# Designing a nanobody against RGA4

Our target is the disease resistance protein RGA4, from Rosales.

Target sequence: MYCPTIGTLPEGVKHLTALQRLSILNFPELMYLPEGLQNLNVLHSLEIGSCPILKVLPGWIEKLGSLRSLTISNCQDLRSLPEGLKCLTALQYMSIHDCPRLLERCRQESGEDWPKIAHVPHKNIGIPKLKRPREEGSSSAN

Starting nanobody: EVQLVESGGGLVQAGGSLRLSCVASGITIGTYDMAWYRQPPGNERDWVATIYRSSINYADSVKGRFTVSRDNAKNTLYLQMNSLEPEDTATYYCWDAWDLIWGQGTLVTVSS

Co-folded model of the target and the binder:
Amino acid sequence: MYCPTIGTLPEGVKHLTALQRLSILNFPELMYLPEGLQNLNVLHSLEIGSCPILKVLPGWIEKLGSLRSLTISNCQDLRSLPEGLKCLTALQYMSIHDCPRLLERCRQESGEDWPKIAHVPHKNIGIPKLKRPREEGSSSAN
Amino acid sequence: EVQLVESGGGLVQAGGSLRLSCVASGITIGTYDMAWYRQPPGNERDWVATIYRSSINYADSVKGRFTVSRDNAKNTLYLQMNSLEPEDTATYYCWDAWDLIWGQGTLVTVSS
Repeated sequence: MYCPTIGTLPEGVKHLTALQRLSILNFPELMYLPEGLQNLNVLHSLEIGSCPILKVLPGWIEKLGSLRSLTISNCQDLRSLPEGLKCLTALQYMSIHDCPRLLERCRQESGEDWPKIAHVPHKNIGIPKLKRPREEGSSSAN
Repeated sequence: EVQLVESGGGLVQAGGSLRLSCVASGITIGTYDMAWYRQPPGNERDWVATIYRSSINYADSVKGRFTVSRDNAKNTLYLQMNSLEPEDTATYYCWDAWDLIWGQGTLVTVSS
């Protein structure tokens, strides 16, 4: 999560609008992304990780029109993707790791949220681990 | 500016091993998704492995034979390839998801 740390309120707003990369990591009490983030219209890369009670990604995500890369990891309560992801036509990469509710909804072609990300050319969407019958070390590493 | 430079490719006999390196500049490796892909001759680019922080995932076709590692002091991502088969012949690419940057690739040829 980005918080202005320098200058007055007007300067803090300026810094938010110039931010190209944002990582929101390890916020155990974060339930919702602050709406001020919708003004980051030059943001290229967003990572959200280890936010266990984050409940939703907001509809205003469609305003992040420059977003090229989105990673969501270890957000156990995150249940669905917002419809606005369809509007992110610049999005080139999407990954979802260790988000069990979200992963179920994003199953290729069958998940309710799959149409929201189908346009993204590169995806690394977590899947249930597959154990090969030949024991190629499937139990030793993921 | 982000740059990824792969090296370590070459000609090897089936059953052999190679270690590929990807030296990064402009980013610190291991803080965001990075991956190895490969493009067999005449085919599309296939995913090989992804590293995200401490988590590493492999394509089924290479699991148990290939290992990803990194050296933070050298800002370098490695792909150790063991028990190579002719089907592993490809140009191998390092990829960074943060800036959507590909390396130029390094050719691996596995002869029977």

Every structure and outcome here is predicted by a model, and none is measured in an experiment.

## CDR1 and the target's strands

We begin with D33H, numbering each chain sequentially rather than by an antibody scheme. The binder's D33, in CDR1, hydrogen-bonds to target T71, Y93, S95 and H97, and also rests against Y93. The binder with D33H is predicted to be a far weaker hit than our baseline, the starting design. The model cannot place it reliably, so we have no new contacts to read. Presumably a bulky, mostly neutral ring is a poor replacement for a carboxylate among these hydrogen-bond donors.

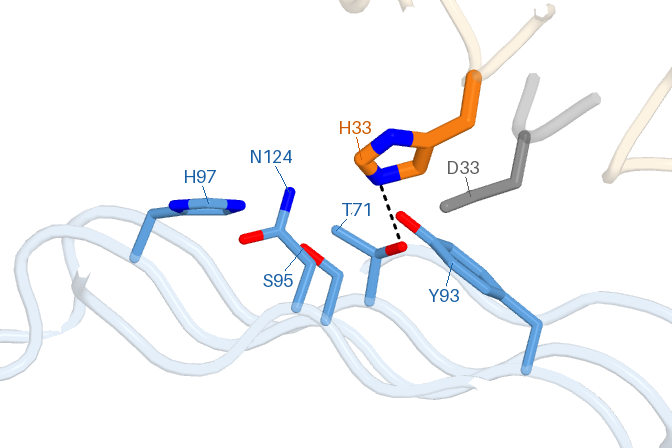
D33H beside target T71, Y93, S95 and H97, with the old side chain in gray, the new one in orange and the target's residues in blue. These views use one predicted model apiece and draw its polar contacts as dashes; the text follows the consensus of the predictions, so the two can differ.

Round two tries D33E on that same aspartate, with the same polar partners. All told, the D33E variant is predicted to bind the target more strongly. The glutamate keeps its contacts with target Y93 and S95, gives up T71 and H97, and gains a hydrogen bond to N124. The same charge on a longer arm may simply sit more comfortably here. D33E becomes the baseline.

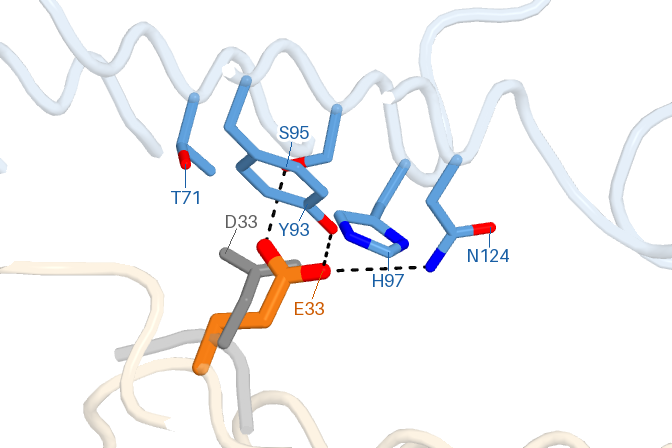
D33E among target T71, Y93, S95, H97 and N124.

## CDR2 and the polar patch around target H97

Next comes S55G, at a CDR2 serine that has no lasting contact with the target. For S55G, the model expects binding to rise. The glycine has no steady partner either, but the nanobody settles differently. Binder Y52 leaves target E47 to lean on and hydrogen-bond with target D98, while binder T50 replaces E33 as the partner of target N124. Glycine probably allows a loop shape that suits this arrangement. We carry D33E+S55G forward.

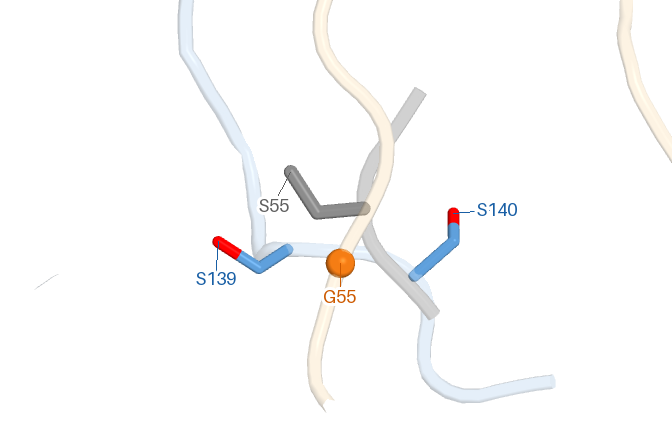
S55G, shown with target S139 and S140.

Round four is Y52F. The binder's tyrosine now lies against target S73, H97 and D98, and hydrogen-bonds to D98. With Y52F, predicted binding weakens. The binder moves, and the phenylalanine keeps only the contact with target H97. Since the two side chains differ by just a hydroxyl, that group likely helps anchor the ring.

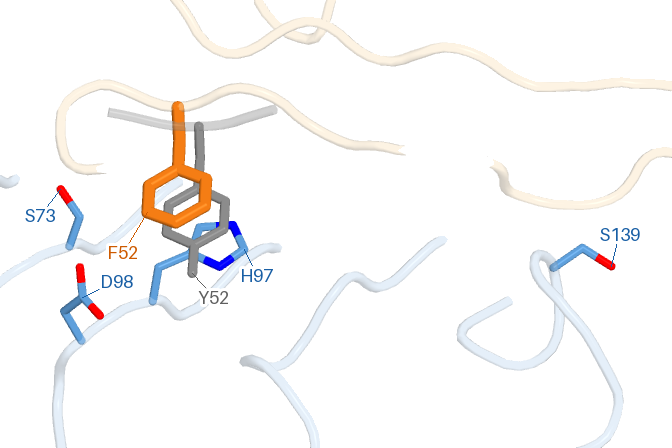
Y52F next to target S73, H97 and D98.

Now we return to CDR1 for E33N. In the baseline, the binder's glutamate hydrogen-bonds to target Y93 and S95 and presses against Y93. Carrying E33N, the binder is severely impaired in modelled binding relative to the baseline, and no dependable docking emerges. Asparagine can form hydrogen bonds, but it is shorter and uncharged. Because the similarly sized aspartate supported an interface and histidine did not, the lost negative charge is the likelier cause.

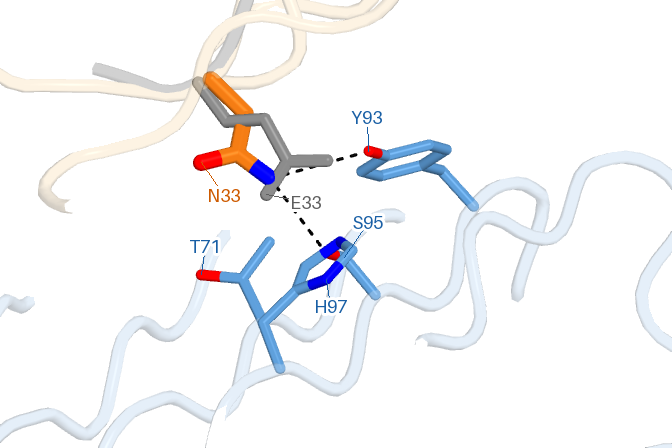
E33N with target T71, Y93, S95 and H97.

Round six is I51P, at a CDR2 isoleucine with no persistent partner on the target. The binder with I51P comes out of the prediction a far weaker hit than the baseline. Its position on the target is uncertain. Proline removes a backbone hydrogen-bond donor and restricts the chain, so it may distort the stretch that presents binder T50 and Y52.

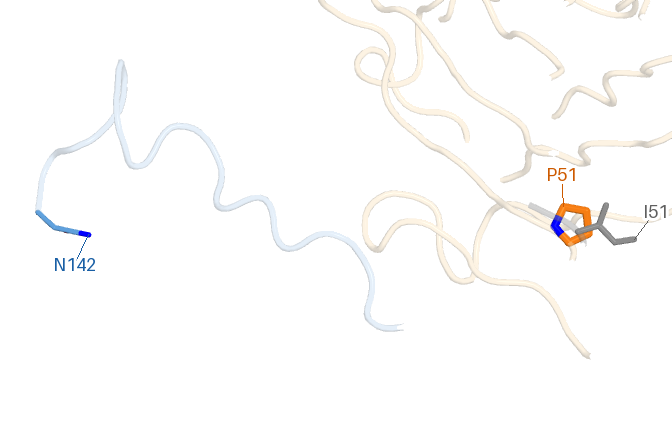
I51P, shown with target N142.

What about G55P? The binder's glycine makes no steady contact with the target. All told, the G55P variant is expected to bind much more weakly. Again the model finds no convincing placement. That fits the idea that this loop needs a backbone shape open to glycine and closed to proline.

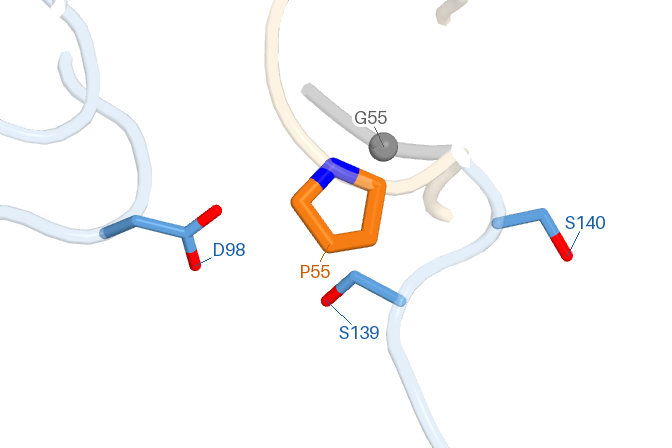
G55P laid onto the earlier design's pose, with target D98, S139 and S140.

Round eight, G55E, replaces the same non-contacting glycine with an acid. For G55E, the model expects binding to fall sharply. The new carboxylate lands near target D98, where the like charges probably repel. The binder shifts, with Y52 returning from target D98 to E47, and binder E33 taking target N124 back from T50. In effect, the rearrangement we saw with S55G is undone.

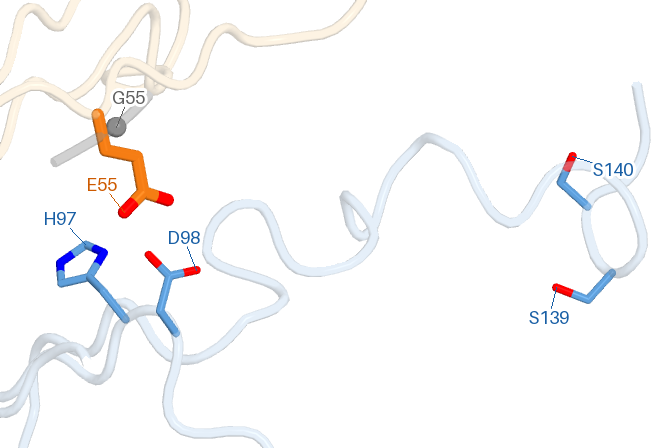
G55E near target H97, D98, S139 and S140.

Then we have Y52E, at the binder tyrosine that covers target S73, H97 and D98 and hydrogen-bonds to D98. With Y52E, computed binding weakens greatly. The pose changes, and the glutamate touches only target H97. The drop is larger than with phenylalanine, plausibly because we now lose the ring as well as the hydroxyl, and bring an acid toward an acidic spot.

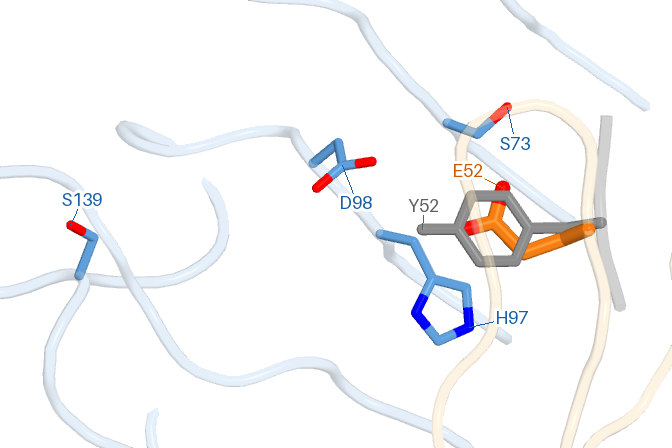
Y52E beside target S73, H97 and D98.

Round ten is G55R, which puts a positive charge where the binder's glycine has no regular target contact. Carrying G55R, the binder is predicted to be heavily impaired in binding compared with the baseline. The arginine does form a salt bridge with target D98. But the binder is displaced: its Y52 trades target D98 for E47, T71 and S73, and its T50 loses target N124. The salt bridge apparently cannot pay for that disruption. Serine, proline and both charges all trail glycine, which suggests that this position needs backbone freedom or empty space. Our baseline remains D33E+S55G.

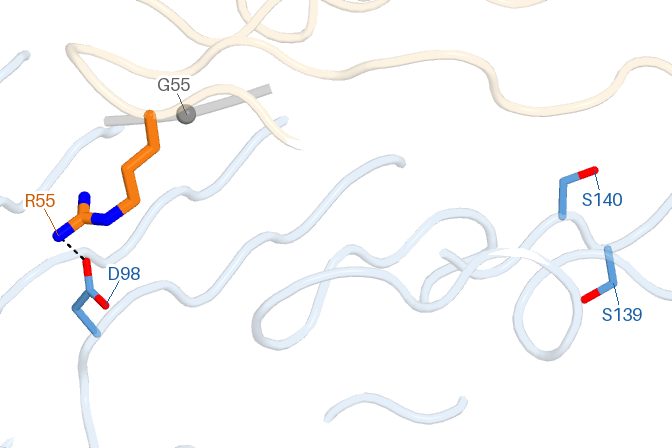
G55R with target D98, S139 and S140.

## The side toward target R21 and L25

We move to I27Y, at a CDR1 isoleucine that does not consistently touch the target. The binder with I27Y is modelled as a hit comparable to the baseline. The pose moves, but the tyrosine finds no steady partner either, which may be why it matters so little. We keep the isoleucine.

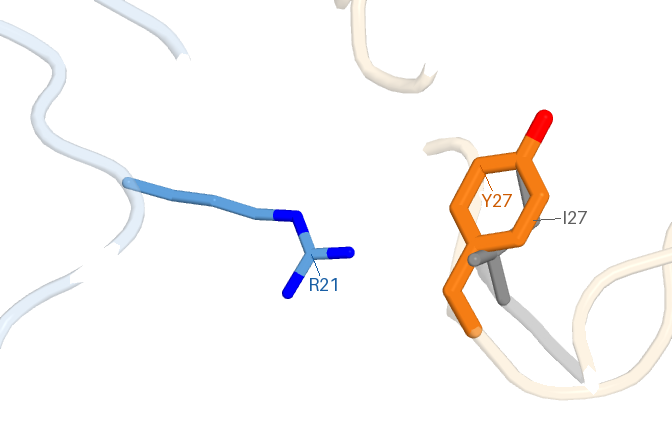
I27Y, shown with target R21.

Round twelve is R53F, in CDR2. This arginine formed a salt bridge with target E47 in the starting design, but in the baseline it only leans on target L25. All told, the R53F variant binds the target more strongly in the prediction. The phenylalanine spreads across target L25, N26, G49 and S50. A flat, nonpolar ring likely covers this patch better than a flexible side chain whose charge has no partner there. The baseline is now D33E+R53F+S55G.

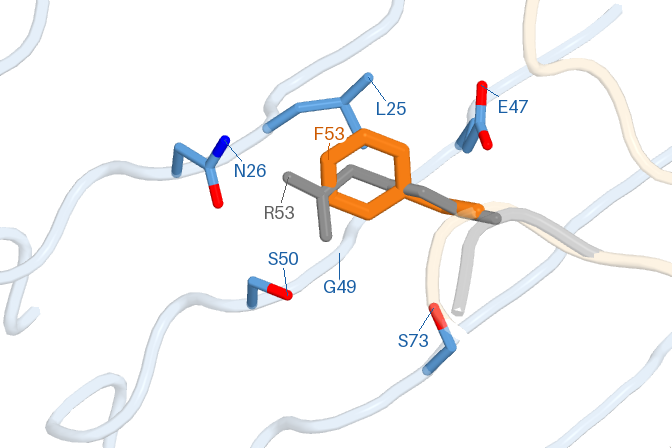
R53F against target L25, N26, G49 and S50.

## CDR3 and neighboring CDR1

Now consider A97I. The binder's A97, in CDR3, sits against target Y93, and its backbone hydrogen-bonds to target S69. For A97I, the model expects binding to fall steeply. Isoleucine still touches target Y93, but the backbone bond is gone. Elsewhere, the binder's framework Y37 loses its hydrogen bond to target H122, and binder L100 comes off target Y93. The branched side chain is probably too large for a close-fitting spot.

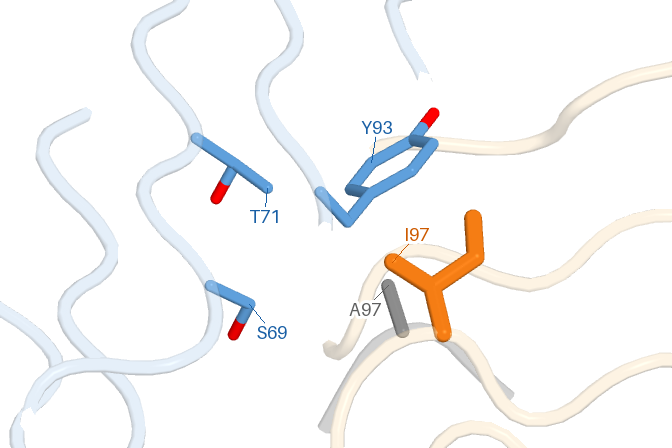
A97I beside target S69, T71 and Y93.

Round fourteen is T31G, at a CDR1 threonine that only grazes target L25 and E47. With T31G, predicted binding holds about steady. The glycine just brushes target E47, and binder F53 loses its contact with target G49. These contacts seem to contribute little, and the substitution is not carried forward.

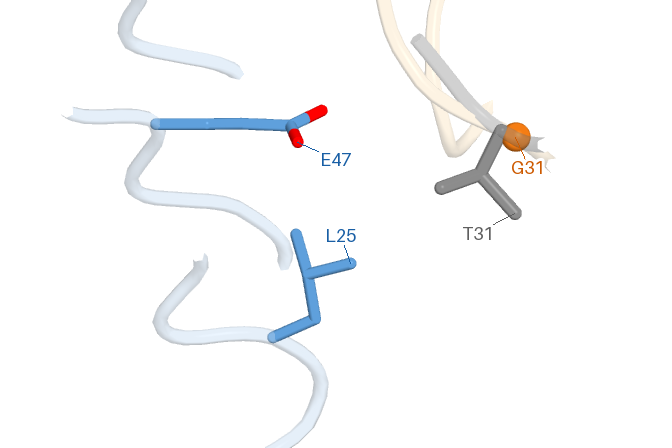
T31G near target L25 and E47.

Back in CDR3, we try L100F. The binder's leucine nestles against target R68, Q92 and Y93. Carrying L100F, the binder is greatly impaired in expected binding relative to the baseline. Yet the phenylalanine keeps all those partners and adds target S69, while binder T31 gains packing on target L25 and a hydrogen bond to target E47. The contacts do not explain this result. The larger ring may strain the fit, but that is a guess.

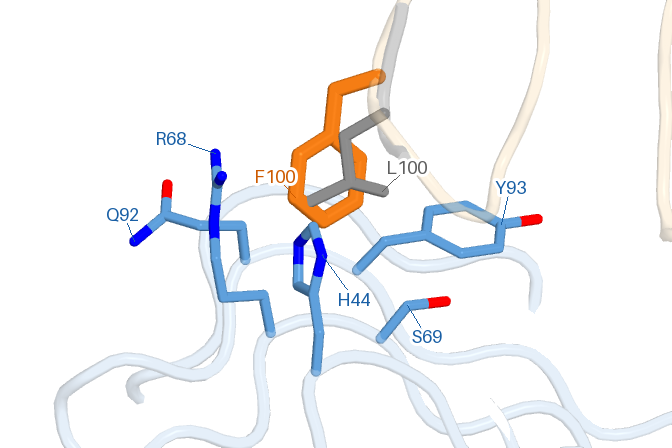
L100F with target R68, S69, Q92 and Y93.

Round sixteen, L100S, puts a small polar residue in place of that leucine on target R68, Q92 and Y93. The binder with L100S is predicted to be a far weaker hit than the baseline. It repositions, and the serine hardly reaches those residues. Leucine probably covers their nonpolar portions in a way that serine cannot.

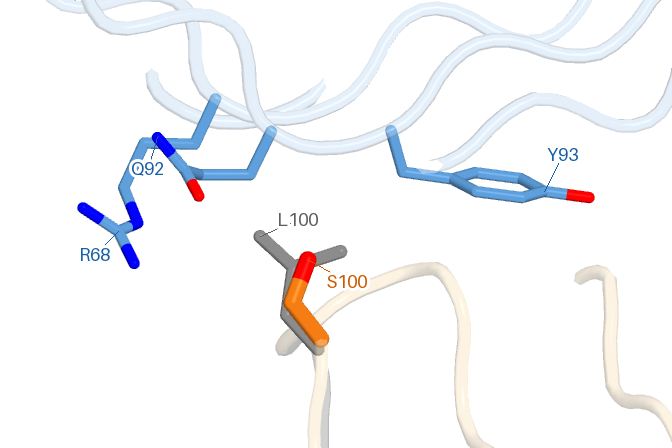
L100S with target R68, Q92 and Y93, the old binder laid onto the new pose.

Next is L100A, which trims the same leucine, still against target R68, Q92 and Y93, to a methyl group. All told, the L100A variant is computed to bind the target more weakly. The pose shifts, leaving the alanine only a faint contact with target Q92. Lost packing is the likely cost, and alanine may suffer less than serine because it stays nonpolar. The leucine stays.

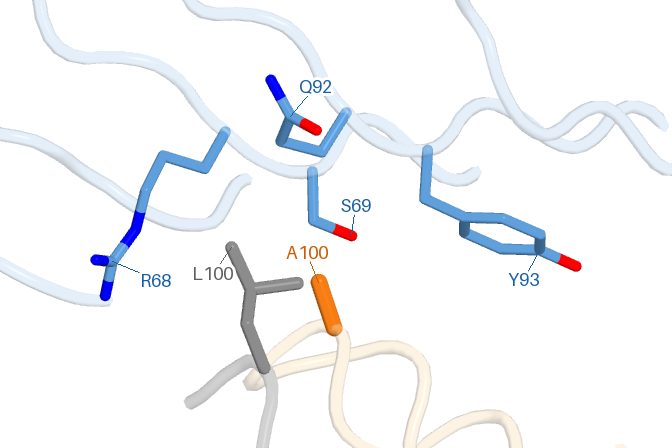
L100A beside target R68, S69, Q92 and Y93.

## The whole interface

The best design is D33E+R53F+S55G. Its interface is modelled with confidence, and it is predicted to bind far better than the starting nanobody.

Final sequence: EVQLVESGGGLVQAGGSLRLSCVASGITIGTYEMAWYRQPPGNERDWVATIYFSGINYADSVKGRFTVSRDNAKNTLYLQMNSLEPEDTATYYCWDAWDLIWGQGTLVTVSS

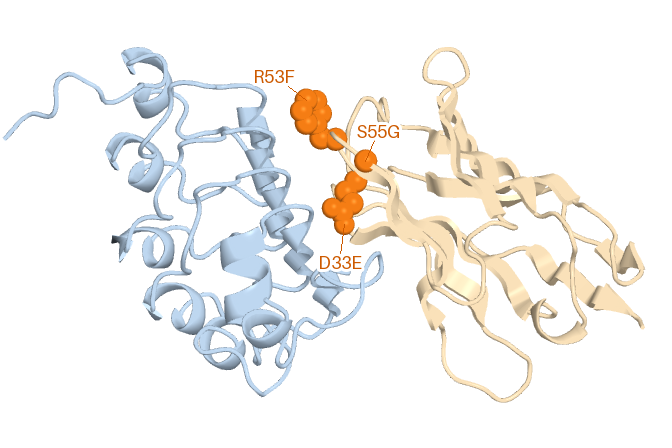
The whole final complex, with the target in pale blue, the binder in pale orange and the side chains that differ from the start as orange spheres.

So what does this target want? The predictions favor an acid at binder position 33, preferably glutamate, which in the final complex hydrogen-bonds to target Y93, S95 and H97. In CDR2 they favor tyrosine at 52, with its ring on target H97 and a hydrogen bond to D98. They also favor phenylalanine at binder position 53, over the patch around target L25, and glycine at 55, apparently to let the loop settle.

In CDR3, they favor a small alanine at 97 and a medium-sized, nonpolar leucine at 100, both against target Y93. Other binder residues support the modelled interface, though no substitution tests them. Y37, T50 and N57 hydrogen-bond to target H122, N124 and H97, respectively. Binder W95 lies on target Y93 and H122, binder W98 covers target R21, L22, S45 and E47, and binder D99 forms a salt bridge with target R21.

The predictions argue against removing the binder's charge at 33, trading away the tyrosine at 52, placing proline at 51 or 55, or putting either charge at 55. They also disfavor extra bulk at 97, and either a ring or a small side chain at 100. A new salt bridge or a wider set of contacts does not by itself make a design better here, so judge each substitution by how the whole complex is predicted to fare.